A lone phenylalanine stands out among the aspartates and glutamates of a mostly helical site on the target, a histidine kinase from Flavobacterium. The binder is a nanobody. All structures and outcomes described here come from computation, and none reflects a measured affinity.

The target sequence, which may be a single domain of the protein: MTNLTIFYTDDDEDDLSFFEDAVESLPEKIQLKTYNGGDKLLVAIYNPPPTPHVVFLDLNMPGKNGFDVLTELRNSEKKDIPVIIFSTSNEPGIIEKCRLLGANLFITKPVLMKDIVKSIEHALRINWKEFVPDTKNFVYKS

The starting nanobody: EVQLVESGGGVVQPGGSLRLSCVASRITVSGRRMAWYRQTPGNQRDWLATIHKSGTLMYADSVKGRFTVSRDNAKNTVYLQMNSLRPEDTALYYCRDKTDDYWGQGTLVTVSS

Residues are numbered sequentially along each chain, not by an antibody scheme. The phenylalanine is the target's Phe18, and its acidic neighbours are Glu13, Asp14, Glu20, Asp21 and Glu24. Each step mutates the reference, meaning the best design so far, and is compared with it. Mutated positions always belong to the nanobody.

Arg96 in CDR3 forms a salt bridge with the target's Glu24, so what happens with leucine in place of Arg96? The variant scores below the starting design, which stays the reference. No reliable pose emerges, but leucine cannot pair with a carboxylate, and the loss of that attraction is the likely cost.

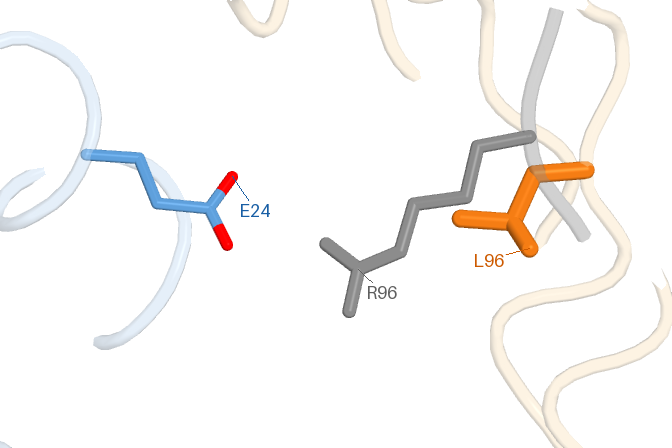
Leucine in place of Arg96 is shown with the target's Glu24, with the old side chain gray, the new one orange and the target blue. The close-ups each come from a single predicted structure, whose polar contacts are dashed; the description keeps to bonds found in a majority of the models.

What about arginine in place of Met58, a CDR2 residue that rests against the target's Phe18 and Met113? The predicted effect is negative. The arginine's position is uncertain, though a charged group plausibly sits badly against two nonpolar side chains.

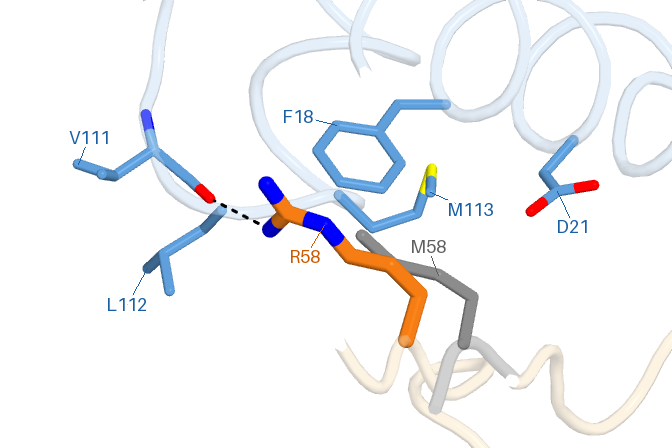
Arginine in place of Met58 is shown with the target's Phe18, Asp21, Val111, Leu112 and Met113.

Thr56, also in CDR2, touches the target's Phe18. How does methionine in place of Thr56 fare? It makes a poorer predicted binder. With no dependable model of the complex, one can only suggest that a long, flexible side chain fits here less well than a compact, branched one.

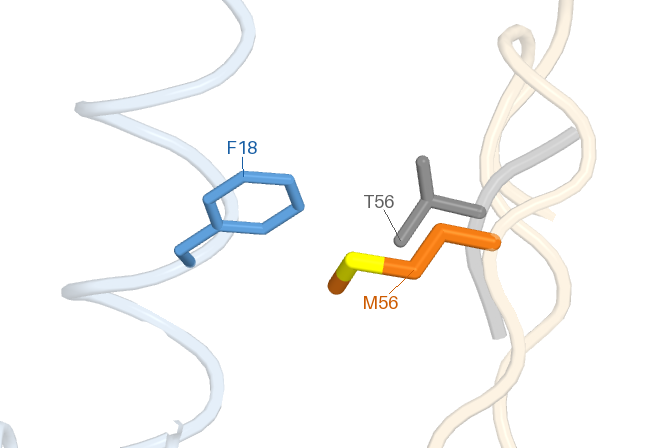
Methionine in place of Thr56 is shown with the target's Phe18.

In CDR3, Arg96 pairs with the target's Glu24, and Lys98 with both Asp21 and Glu24. What follows from isoleucine in place of Arg96 together with phenylalanine in place of Lys98? The pair is computed to be unfavorable, and its pose is unsettled. Removing two positive charges opposite an acidic helix probably hurts, though each mutation's share is unknown.

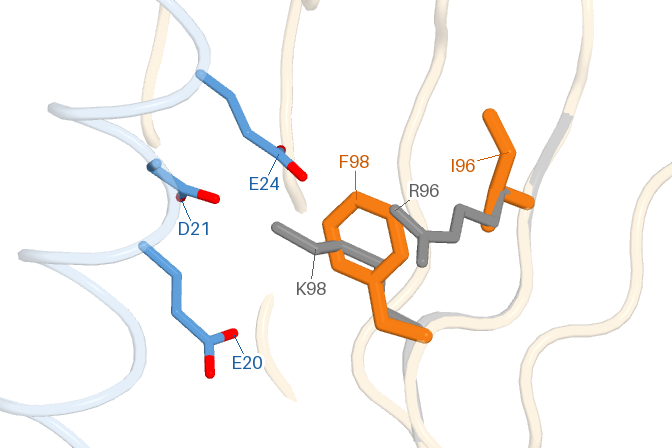
Isoleucine in place of Arg96 and phenylalanine in place of Lys98 are laid onto the earlier pose, beside the target's Glu20, Asp21 and Glu24.

How does the design respond to histidine in place of Met58, the residue lying against the target's Phe18 and Met113? It scores far above the reference and takes over that role. His58 keeps both contacts and also reaches the target's Asp21, with which it forms a hydrogen bond. Histidine seems to suit this boundary between nonpolar and acidic surface, offering a flat ring to one side and a hydrogen-bond donor to the other. Arginine can donate too, but may be too long or too strongly charged.

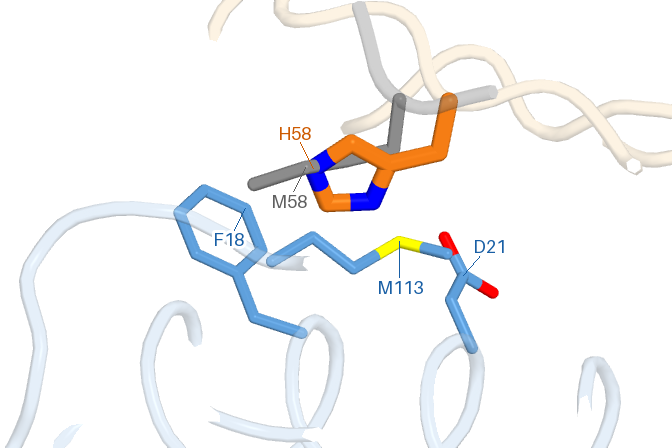
Histidine in place of Met58 is shown with the target's Phe18, Asp21 and Met113.

His52 in CDR2 lies against the target's Ser17 and Phe18 and hydrogen-bonds to Asp21. What is the effect of leucine in place of His52? The predicted effect is strongly negative. The variant cannot be placed with confidence, but leucine has no way to make that hydrogen bond, and nonpolar contact alone appears insufficient.

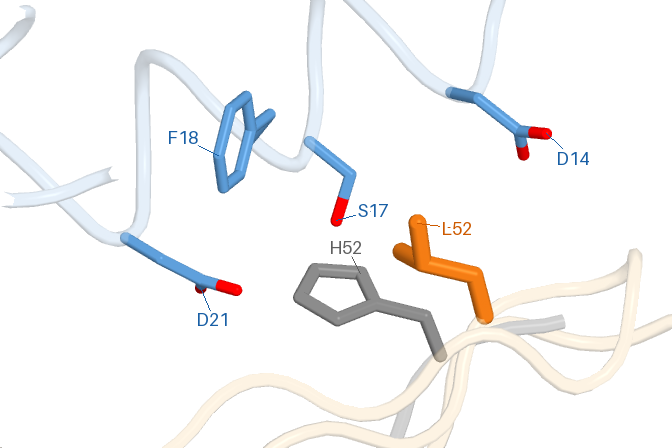
Leucine in place of His52 is shown with the target's Asp14, Ser17, Phe18 and Asp21.

And leucine in place of Thr50, a CDR2 residue that touches and hydrogen-bonds to the target's Asp21? This is a far poorer predicted binder, with no trustworthy pose. Leucine removes a hydroxyl and probably pushes nonpolar bulk against a carboxylate that needs polar partners.

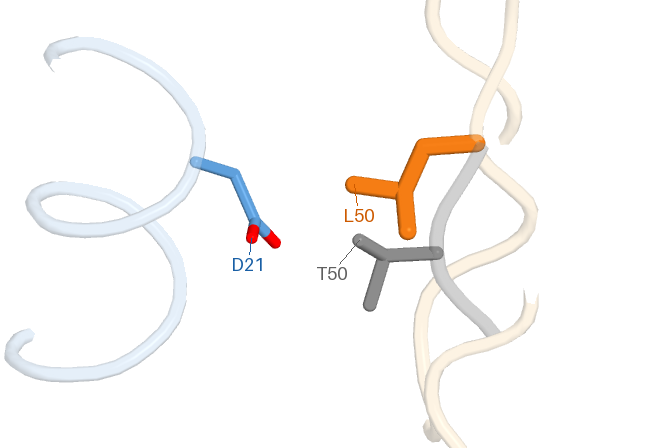
Leucine in place of Thr50 is shown with the target's Asp21.

Lys53 in CDR2 makes a salt bridge with the target's Glu13. Where does valine in place of Lys53 leave the design? It scores about level with the reference, and the mutation is not kept. Valine makes no lasting contact with the target, so the bridge seems to contribute little, perhaps because water competes for both charges.

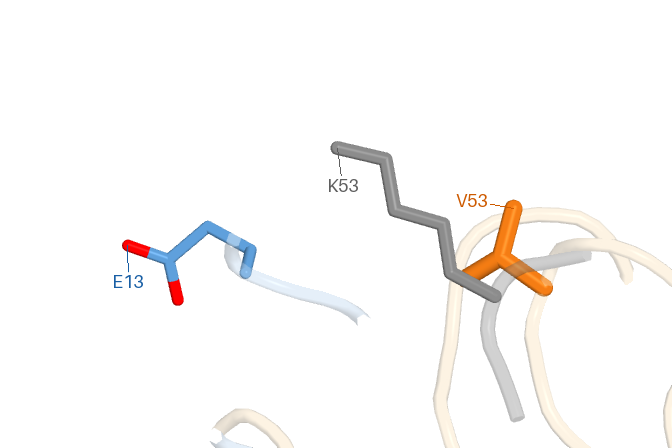
Valine in place of Lys53 is shown with the target's Glu13.

Arg33 in CDR1 touches the target's Ser17 and pairs with Glu20, while the binder's Thr56 meets the target's Phe18. What comes of glutamine in place of Arg33 plus isoleucine in place of Thr56? The predicted effect is strongly positive, and both mutations join His58 in the new reference. Gln33 still touches Ser17 and now hydrogen-bonds to the target's Asp14 and the backbone of Glu13. Ile56 lies against Phe18, branched like threonine but more nonpolar.

Contacts shift elsewhere too. The binder's Ser54 gains a hydrogen bond to Asp14, its Arg96 a salt bridge to Glu20, and its Lys98 a hydrogen bond to the Ser17 backbone. Meanwhile the binder's Gln44, Trp47 and Lys98 lose their respective contacts with the target's Lys29, Ser25 and Glu24. The nanobody may be settling toward the Asp14 end of the helix, but neither mutation can be credited alone.

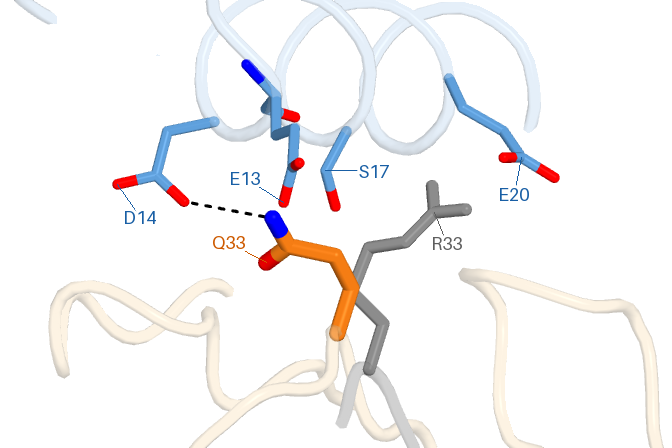
Glutamine in place of Arg33 is shown with the target's Glu13, Asp14, Ser17 and Glu20.

Gln33 now bonds to the target's Glu13 and Asp14, and His52 to its Ser17 and Asp21. How does alanine in place of Gln33, with isoleucine in place of His52, compare? It scores far below the reference and yields no clear pose. Neither new side chain can form hydrogen bonds, which probably explains the drop.

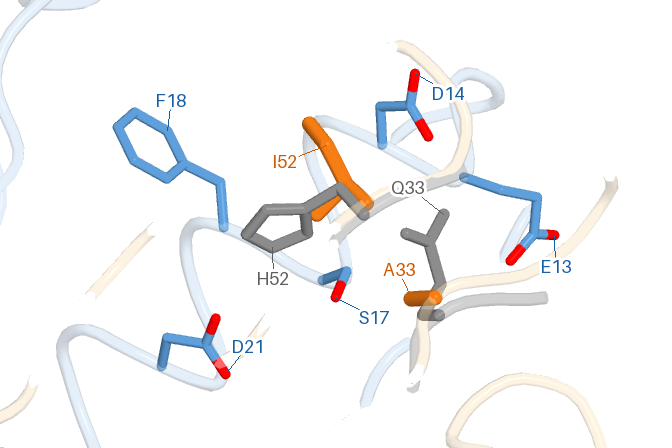
Alanine in place of Gln33 and isoleucine in place of His52 are shown with the target's Glu13, Asp14, Ser17, Phe18 and Asp21.

At the same two hydrogen-bonding positions, what about asparagine in place of Gln33 and leucine in place of His52? This step is computed to be highly unfavorable, and its contacts are uncertain. Leu52 alone is already costly in an earlier step, so the result says little about whether the shorter amide could serve at position 33.

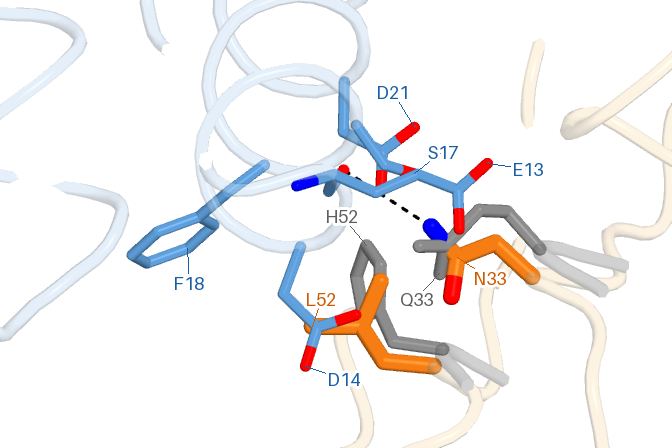
Asparagine in place of Gln33 and leucine in place of His52 are shown with the target's Glu13, Asp14, Ser17, Phe18 and Asp21.

In CDR2, Thr50 hydrogen-bonds to the target's Asp21 and Ser54 to its Asp14. What results from arginine in place of Thr50 and asparagine in place of Ser54? The variant is a much poorer predicted binder and has no reliable placement. Arginine complements Asp21 in charge but may be too large for threonine's space, and the asparagine could also contribute.

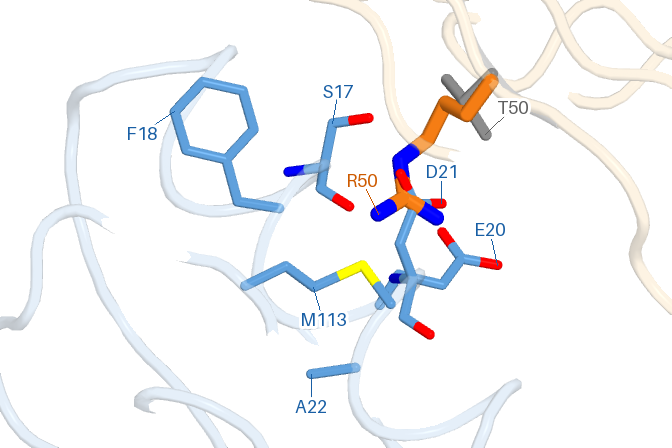
Arginine in place of Thr50 is laid onto the earlier pose, beside the target's Ser17, Phe18, Glu20, Asp21, Ala22 and Met113.

Gly31 in CDR1 has no persistent partner, whereas His58 meets the target's Phe18, Asp21 and Met113. How does lysine in place of Gly31 fare alongside methionine in place of His58? The design scores far below the reference. Lys31 finds no steady partner either, and Met58 touches all three residues but lacks the hydrogen bond to Asp21. Given the earlier single mutation to histidine, that loss is the likelier cause, though replacing glycine might also disturb CDR1.

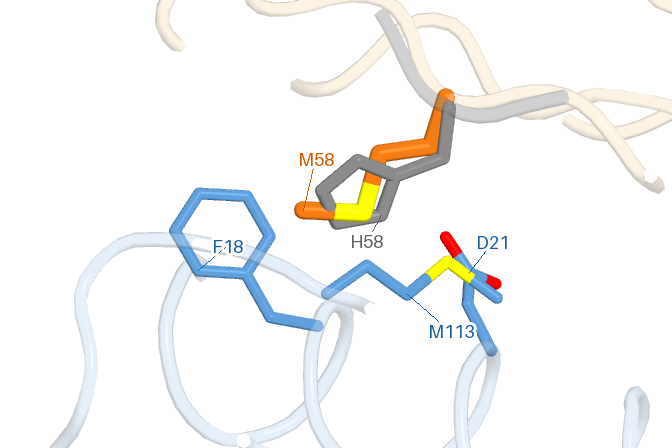
Methionine in place of His58 is shown with the target's Phe18, Asp21 and Met113.

His52 contacts the target's Ser17, Phe18 and Asp21, and Lys53 pairs with its Glu13. What happens with arginine in place of His52 and leucine in place of Lys53? The predicted effect is large and negative, with no dependable pose. Since position 53 tolerates valine in an earlier step, suspicion falls on arginine, which probably cannot reproduce the fit of histidine's compact ring.

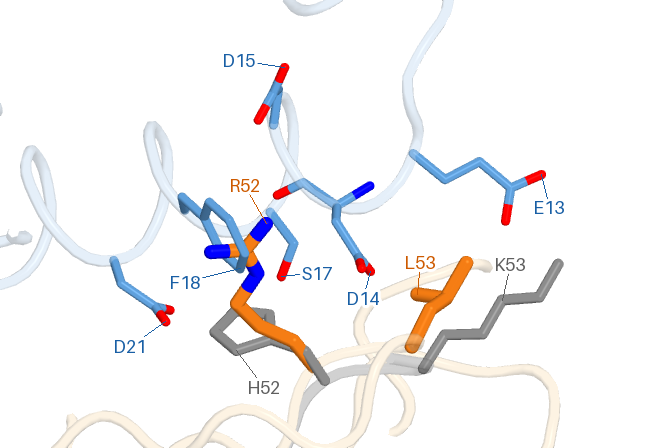
Arginine in place of His52 and leucine in place of Lys53 are laid onto the earlier pose, beside the target's Glu13, Asp14, Asp15, Ser17, Phe18 and Asp21.

His58 bonds to the target's Asp21 beside Phe18 and Met113, and Arg96 bridges its Glu20 and Glu24. What about tyrosine in place of His58 with leucine in place of Arg96? The combination is computed to be very unfavorable, and its geometry is unresolved. Leucine cannot make either salt bridge and is unfavorable alone in the starting design, so the part played by tyrosine's larger ring remains unknown.

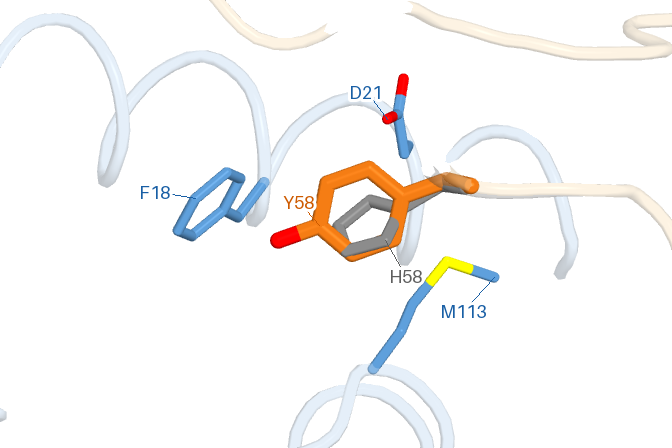
Tyrosine in place of His58 is laid onto the earlier pose, beside the target's Phe18, Asp21 and Met113.

How does alanine in place of Thr50, a hydrogen-bond partner of the target's Asp21, turn out? It is a far poorer predicted binder. Ala50 only grazes Asp21, and the binder's Gln33 bonds to that aspartate while giving up the target's Glu13 and Asp14. The binder's Ser54 also loses Asp14, while its Trp47 and Lys98 regain the target's Ser25 and Glu24. The threonine hydroxyl thus appears to help hold the wider network in register.

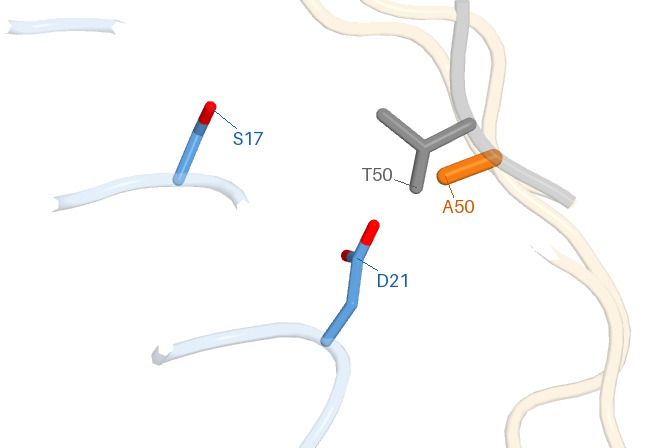
Alanine in place of Thr50 is shown with the target's Ser17 and Asp21.

The best design overall has glutamine in place of Arg33, isoleucine in place of Thr56 and histidine in place of Met58. It scores far above the start, and its interface is predicted with confidence.

Its sequence: EVQLVESGGGVVQPGGSLRLSCVASRITVSGRQMAWYRQTPGNQRDWLATIHKSGILHYADSVKGRFTVSRDNAKNTVYLQMNSLRPEDTALYYCRDKTDDYWGQGTLVTVSS

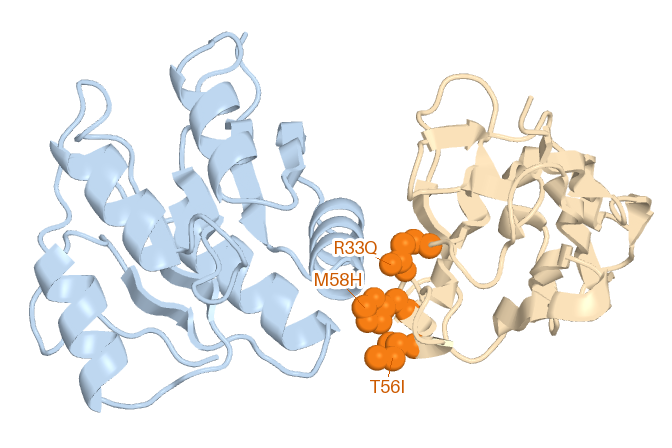
The final complex is shown with the target pale blue, the binder pale orange and the side chains that differ from the start as orange spheres.

The predictions favor a binder that surrounds the target's Asp21 with well-fitted polar groups: a small hydroxyl at binder position 50, histidines at 52 and 58 that also lie against the target's Phe18, and a positive charge from Lys98. They favor Gln33 and Ile56 as a pair, the amide reaching the target's Glu13 and Asp14 and the branched nonpolar side chain meeting Phe18. Arginine suits position 96, opposite the target's Glu20 and Glu24, whereas the charge at 53 appears dispensable. The framework's Tyr37 and Trp47 add contacts but remain untested.

The predictions argue against nonpolar replacements at binder positions 50, 52 and 96, and against methionine at 56. Although the site is acidic, every variant with arginine at 50, 52 or 58 scores lower, which suggests that size and hydrogen-bond geometry matter more there than added positive charge.